# A nanobody against a Myxococcus YncE family protein

The starting design is a 119-residue nanobody that has no confident pose on its target, a YncE family protein from Myxococcus. All structures and binding outcomes here come from computation rather than experiment.

Target: MDPRFSARGPGMSAVGPAGIALAPDGSTLVINTFGPGRLFVIRPGTRGQGPSVREVSLPRRLENPDGMRFAPDGRLLLVEGATRSGDGRLVRIDVLGKSRGAKVLEVLASGMESPVNLTVSDEGTVWVTEARLRDRILRGPEAALPQVFWVASLPLPR

Starting nanobody: EVQLLESGGGLVQPGGSLRLSCAASGRSISDYDMAWFRQAPGKERELVSEITTEGDISYADSVKGRFTISRDNSKNTLYLQMNSLKPEDTAVYYCNAIQYYGRDGDPYWGQGTLVTVSS

The two are predicted to dock like this:
């Protein structure tokens, strides 16, 4: 395990990544950690070279990133569960682009209720599942699990 | 286990200021994402401000520019400086610490301190 994937803190066990996406090249992976919200690009090695792992520089910490999928244009889509703030978001990032410095986080939708996963059609419609996990974070492990969750959709802007 | 004790709440006139403190014991606050939440009567508890283990700070839009979160690791204490208080800031304010592992976390809460902004 690359130690950069660890979410460190008192009494914590080893890293548990939350989301993963395979890039269009079929071999580059992006993973995230749920808290603290970080994002990593993993490129497998070629013959004679080991895999590389690079943390993506972001203008802010992601708030509980979860499901991820590459859009047809090659940019990454991800959801932020935002379980403490309650402002769940769908974000687009050109994680594989060649720009230096922090990547731009483009917020495509906000105010979502604990979004956890997504998919996107070839035509650019995004579908998002909302799992309503916020109450457990706010009230602890004894909070009631939700009985209802939603699926939302939106067109990807250009 | 971390234990959290809030203080500094009270009655204040609109436009006034208060400084809330959250004294922690058992564990260092530097190991946690620390936050202030508030709950007004009849409303859900809402995030007011957070300071992460890495030092990133955020504020709810309703308090941005008026409230300042800070921590003093040597005193193991989290603070919320509240300026330009409004009647809608009336609530019980809670200190929160959380540490994530995977898609789960262990939240710790204080008992709360009441802030009343009365004209």
């Amino acid at each position: 395990m690359d130690p950069r994937f660890s979410a460190r803190g008192p009494g914590m066990s080893a890293v548990g990544p939350a989301g993963i996406a395979l890039a269009p090249d079929g071999s580059t992976l992006v993973i995230n950690t749920f808290g603290p919200g970080r994002l990593f690009v993993i490129r497998p090695g070629t013959r004679g070279q080991g895999p590389s792992v690079r943390e993506v520089s972001l203008p802010r910490r992601l708030e509980n990133p979860d499901g991820m999928r590459f859009a047809p244009d090659g940019r990454l889509l991800l959801v932020e569960g935002a379980t403490r703030s309650g402002d769940g978001r769908l974000v687009r990032i050109d994680v594989l682009g060649k720009s230096r410095g922090a990547k731009v986080l483009e917020v495509l939708a906000s105010g979502m209720e604990s979004p956890v996963n997504l998919t996107v059609s070839d035509e650019g419609t995004v579908w998002v599942t909302e799992a309503r996990l916020r109450d457990r974070i706010l009230r602890g492990p004894e909070a009631a699990l939700p009985q209802v969750f939603w699926v939302a959709s939106l067109p990807l802007p250009r | 286990e971390v234990q959290l004790l809030e203080s500094g709440g009270g009655l204040v006139q609109p436009g006034g200021s208060l400084r809330l403190s959250c004294a922690a014991s058992g564990r260092s606050i530097s190991d946690y994402d620390m936050a202030w939440f508030r709950q007004a009567p009849g409303k859900e508890r809402e995030l007011v401000s957070e300071i992460t283990t890495e030092g990133d700070i955020s504020y709810a839009d309703s308090v941005k520019g008026r409230f300042t979160i800070s921590r003093d690791n040597s005193k193991n204490t989290l603070y919320l400086q509240m300026n330009s208080l409004k009647p809608e800031d009336t609530a019980v304010y809670y200190c929160n610490a959380i540490q994530y592992y995977g898609r789960d976390g262990d939240p710790y809460w204080g008992q709360g301190t009441l802030v009343t902004v009365s004209s």

Numbering runs sequentially along each chain, not by an antibody scheme. Each variant is compared with the parent, the best design so far. Replaced residues belong to the binder, and the partners they touch belong to the target.

## CDR1 and CDR3

Problem 1. Neither Ala35 in CDR1 nor Arg103 in CDR3 has reliable contacts. What do A35S and R103G do?

Solution. Predicted affinity falls, and the parent stays. The variant also lacks a settled pose, so contacts cannot explain why.

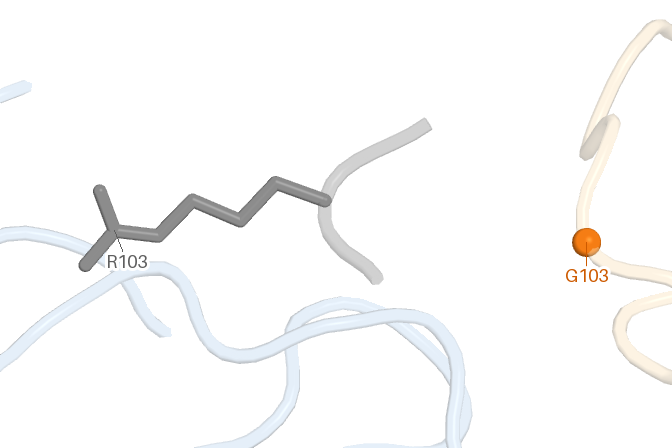
R103G, with the old binder laid onto the new pose and no target residue near enough to draw; close-ups show old side chains gray, new ones orange and target residues blue. The close-ups each come from a single predicted structure, whose polar contacts are dashed; the description keeps to bonds found in a majority of the models.

Problem 2. With Asn96 and Arg103 of CDR3 still unplaced, what follows from N96H and R103K?

Solution. The modelled interface improves, and this variant becomes the parent. His96 hydrogen-bonds to the target's Arg84, while Lys103 lies against Ala18 and Phe34 and forms a salt bridge with Asp66. Lysine plausibly suits a partly nonpolar site with an acidic partner, though the two replacements share the credit.

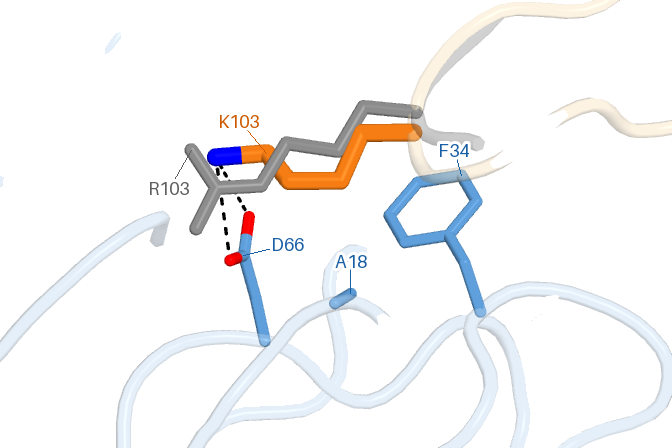
R103K beside the target's Ala18, Phe34 and Asp66.

## CDR2 and CDR3

Problem 3. In CDR2, Thr52 has no steady partner, Glu54 touches Pro36 and pairs with Arg38 and Arg61, and Asp56 pairs with Arg61. How do T52Y, E54D and D56A fare?

Solution. Predicted affinity rises, and all three are carried forward. Tyr52 packs against Pro36 and Arg61, Asp54 keeps Pro36 and the Arg61 salt bridge, and Ala56 still touches Arg61. The ring's added surface may outweigh two lost salt bridges and two lost contacts with the target's Arg84.

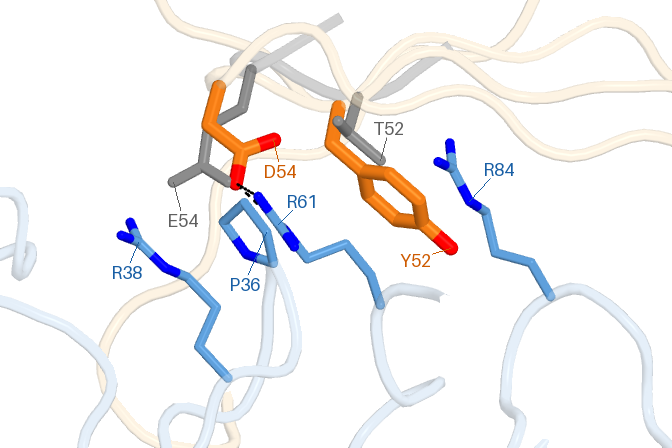
E54D and T52Y with the target's Pro36, Arg38, Arg61 and Arg84.

Problem 4. His96 bonds to Arg84, while Tyr100 in CDR3 covers Phe34 and Gly35 and hydrogen-bonds to Asn64. What about H96Y with Y100G?

Solution. The modelled interface deteriorates sharply. Tyr96 rests on Arg84 and Leu138 without the hydrogen bond, and Gly100 holds nothing steadily. The binder's Asp33 gains an Arg84 salt bridge, but stripping the ring from position 100 probably costs more.

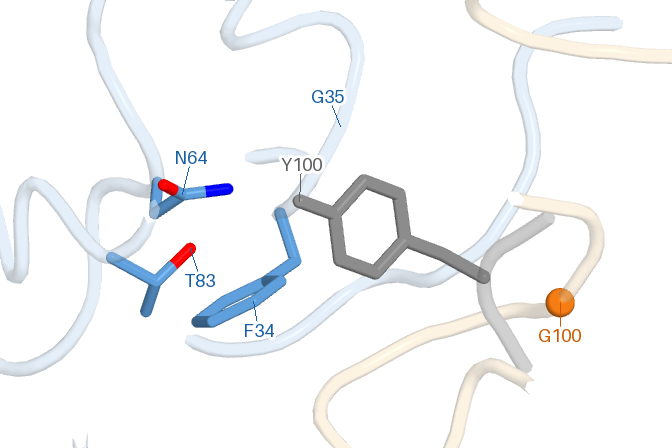
Y100G near the target's Phe34, Gly35, Asn64 and Thr83.

Problem 5. Tyr52 and Asp54 both engage Pro36 and Arg61. What happens with Y52T and D54T?

Solution. Predicted affinity falls steeply, and no reliable pose remains. Threonine offers neither a broad ring nor a negative charge, so CDR2 likely loses its hold on this basic patch.

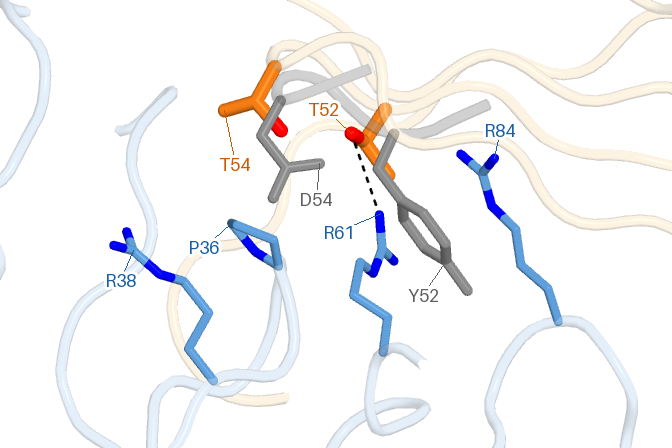
D54T and Y52T with the target's Pro36, Arg38, Arg61 and Arg84.

Problem 6. Ile98 grazes Arg84 and Ile137, and Tyr100 contacts Phe34, Gly35 and Asn64. How does the design respond to I98L and Y100A?

Solution. A large deterioration of the modelled interface leaves the pose uncertain. Isoleucine to leucine is conservative, so the missing tyrosine is the likelier cause.

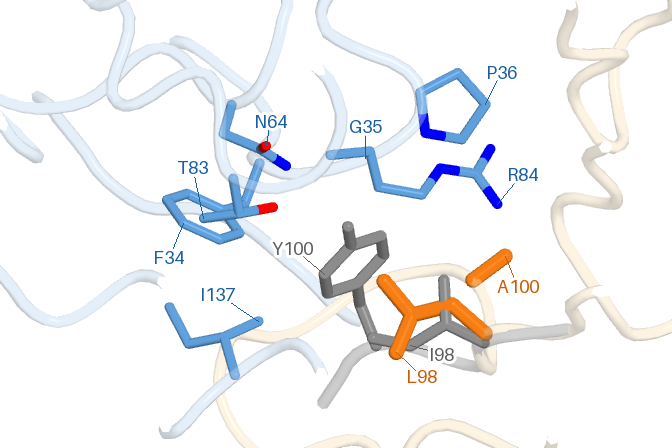
Y100A and I98L laid onto the parent's pose, near the target's Phe34, Gly35, Asn64, Arg84 and Ile137.

Problem 7. Asp54 pairs with Arg61, and Lys103 with Asp66. What is the effect of the nonpolar replacements D54I and K103F?

Solution. There is a large fall in predicted affinity. Ile54 keeps only Pro36, Phe103 finds no steady partner, and the binder's Tyr100 trades its Asn64 bond for one to Arg84. Hydrophobic bulk apparently cannot stand in for the two salt bridges.

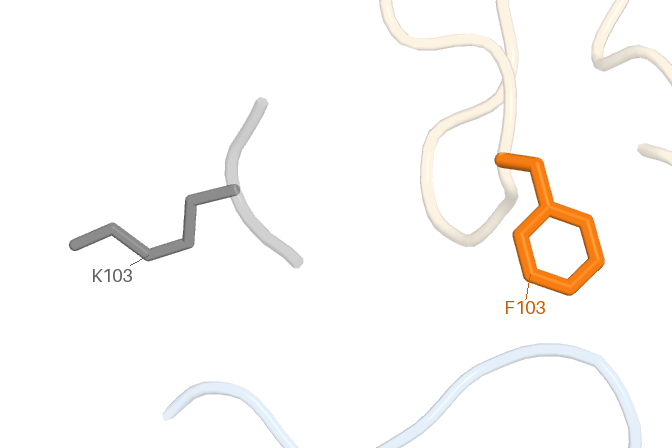
K103F, with the old binder laid onto the new pose and no target residue near enough to draw.

## Around the target's Arg84 and Pro36

Problem 8. Asp33 in CDR1 makes a backbone hydrogen bond to Arg84, and Asp54 meets Pro36 and Arg61. What does lengthening both, with D33E and D54E, do?

Solution. The modelled interface deteriorates greatly. Both glutamates keep those contacts, which therefore do not explain the result. The extra length may shift their neighbours, since the binder's Tyr52 leaves Arg61, Tyr100 loses Asn64 and Lys103 loses Ala18.

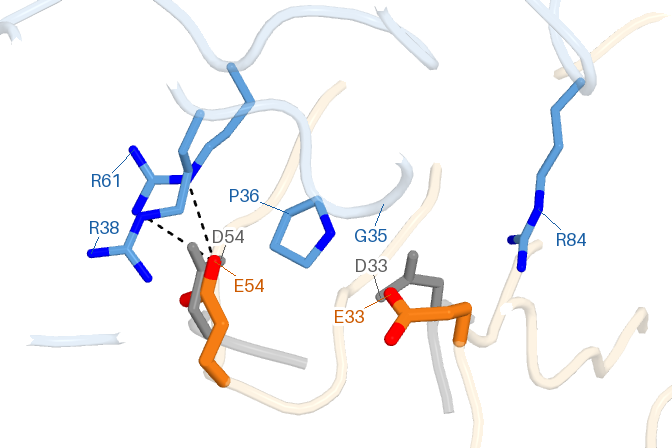
D54E and D33E with the target's Gly35, Pro36, Arg38, Arg61 and Arg84.

Problem 9. Asp33 bonds to Arg84 through the backbone, and Met34 only brushes that arginine. What comes of D33N and M34D?

Solution. Predicted affinity rises, making this the new parent. Asn33 keeps the Arg84 bond and adds one to the backbone of Gly35, perhaps because an amide can donate a hydrogen bond where a carboxylate cannot. Asp34 still hardly touches the target, while the binder's Gly102 gains a backbone-to-backbone bond with Val15.

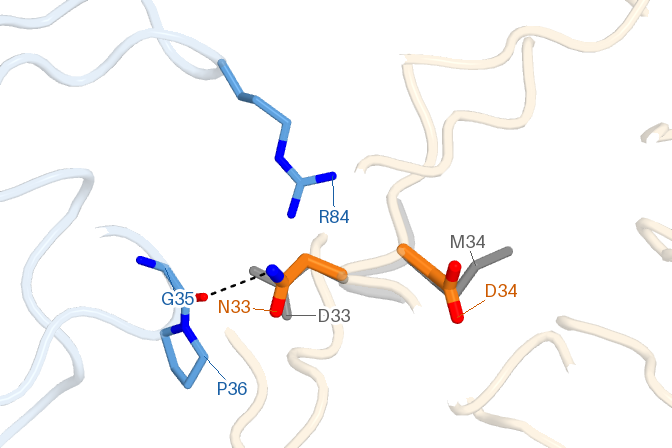
D33N and M34D beside the target's Gly35, Pro36 and Arg84.

Problem 10. Asp34 skims Arg84, while Glu50 in CDR2 packs and pairs with it, close to the like-charged Glu63. How do D34E and E50L turn out?

Solution. Predicted affinity drops heavily, and the pose becomes unreliable. The Arg84 salt bridge is probably worth more than any relief from repulsion by Glu63.

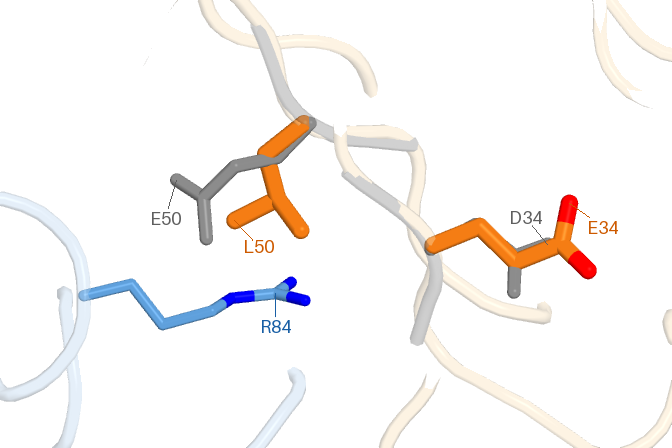
E50L and D34E laid onto the parent's pose, by the target's Arg84.

## Across the three loops

Problem 11. In CDR3, His96 bonds to Arg84, Gln99 has no steady partner and Tyr101 grazes Val15. What do H96N, Q99K and Y101I do?

Solution. Predicted affinity is about unchanged, so the parent stays. Asn96 also bonds to Arg84, and neither Lys99 nor Ile101 engages the target steadily. Position 96 seems to accept either polar residue, hinting that Lys103 mattered more in Problem 2.

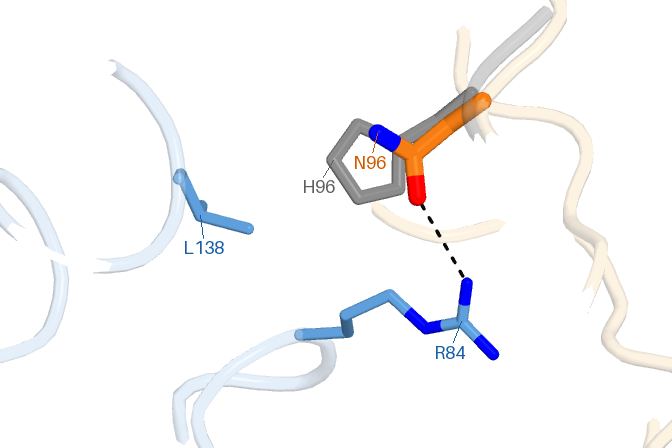
H96N near the target's Arg84 and Leu138.

Problem 12. Tyr100 contacts Phe34, Gly35 and Asn64, and Lys103 contacts Ala18, Phe34 and Asp66. What results from Y100T and K103R?

Solution. The modelled interface deteriorates. Thr100 bonds to the Gly35 backbone but gives up the ring's contacts. Arg103 keeps the salt bridge yet misses Ala18, and the binder's Gly102 loses Val15. Charge alone seems insufficient without the close packing.

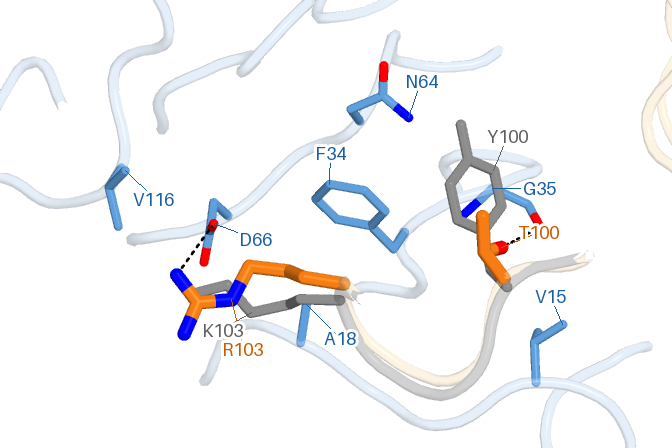
K103R and Y100T with the target's Val15, Ala18, Phe34, Gly35, Asn64 and Asp66.

Problem 13. Asp34 lightly touches Arg84, and Ala35 packs against it. How do D34E and A35T compare?

Solution. Predicted affinity falls. Glu34 has no steady contact, and although Thr35 hydrogen-bonds to Arg84, the binder's Asn33 and His96 lose their bonds to it. The larger side chains may disturb the pocket around this arginine. Glu34 keeps a pose here, which points toward E50L in Problem 10.

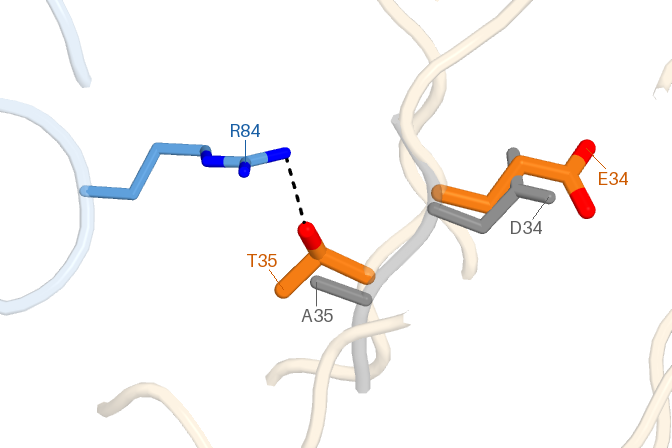
A35T and D34E beside the target's Arg84.

Problem 14. Ala56 touches Arg61, Lys103 meets Ala18, Phe34 and Asp66, and Pro107 in CDR3 lies on Leu138, Arg139 and Gly140. What about A56E, K103R and P107L?

Solution. The modelled interface deteriorates severely. Glu56 touches Arg61 without a salt bridge, Arg103 again misses Ala18, and Leu107 loses Gly140. The binder's Asp54 also loses the Arg38 salt bridge it has in this parent. Several small misfits may add up.

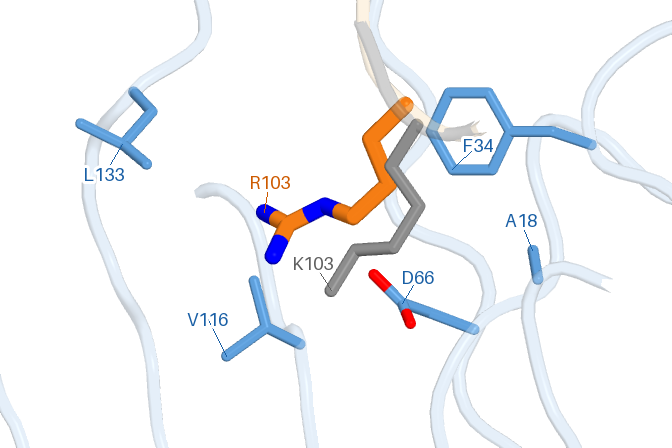
K103R with the target's Ala18, Phe34, Asp66, Val116 and Leu133.

Problem 15. Asn33 bonds to Gly35 and Arg84, and Tyr52 spans Pro36 and Arg61. What do the reversions N33D and Y52T do?

Solution. Predicted affinity goes down. Asp33 lacks the Gly35 bond, and Thr52 reaches only Pro36. This supports the proposed roles of the amide and the ring without separating them.

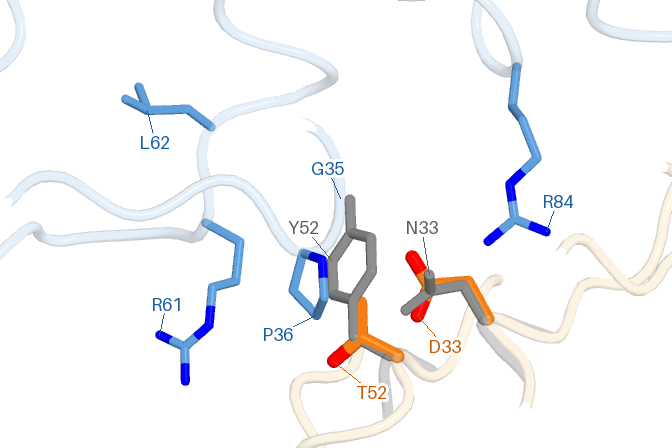
N33D and Y52T with the target's Gly35, Pro36, Arg61 and Arg84.

Problem 16. Asp34 grazes Arg84, Thr53 in CDR2 grazes Pro36, and Tyr100 contacts Phe34, Gly35 and Asn64. How do D34Y, T53W and Y100N fare?

Solution. The fall in predicted affinity is large. Tyr34 makes a backbone bond to Arg84, Trp53 packs against Val15 and Pro36, and Asn100 bonds to Gly35. These gains apparently cannot offset losing the position 100 ring and the binder's Tyr52 contact with Arg61.

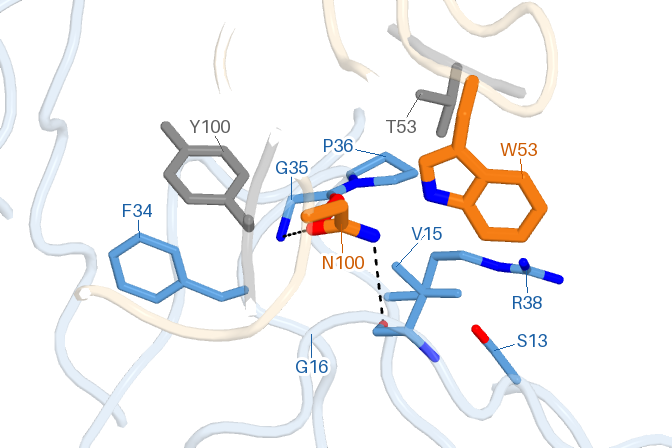
Y100N and T53W with the target's Val15, Phe34, Gly35, Pro36 and Arg38.

## What the target wants

The best design is the variant from Problem 9, carrying D33N, M34D, T52Y, E54D, D56A, N96H and R103K. Its modelled interface is confident and greatly improved over the start.

Final nanobody: EVQLLESGGGLVQPGGSLRLSCAASGRSISDYNDAWFRQAPGKERELVSEIYTDGAISYADSVKGRFTISRDNSKNTLYLQMNSLKPEDTAVYYCHAIQYYGKDGDPYWGQGTLVTVSS

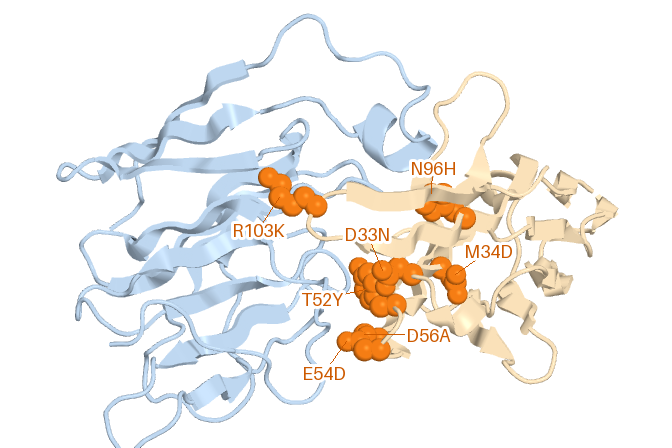
The final complex, with the target pale blue, the binder pale orange and side chains that differ from the start as orange spheres.

The predictions favor surrounding the target's Arg84 with an acidic Glu50, a small Ala35, histidine or asparagine at binder position 96, and Asn33, which also bonds to Gly35. The binder's framework adds Phe37 and Leu47 against that arginine, and its Pro107 and Trp109 cover the target's Leu138.

At the target's Pro36, Arg38 and Arg61, they favor an aromatic Tyr52, a short acidic Asp54 and a small Ala56. In CDR3 they favor Tyr100 over the target's Phe34 and Gly35, and Lys103 reaching past Ala18 to Asp66.

Most replacements come in groups, so these preferences are inferences. The computed results argue against shrinking either tyrosine, making binder positions 50, 54 or 103 nonpolar, or lengthening the acids at 34 and 54.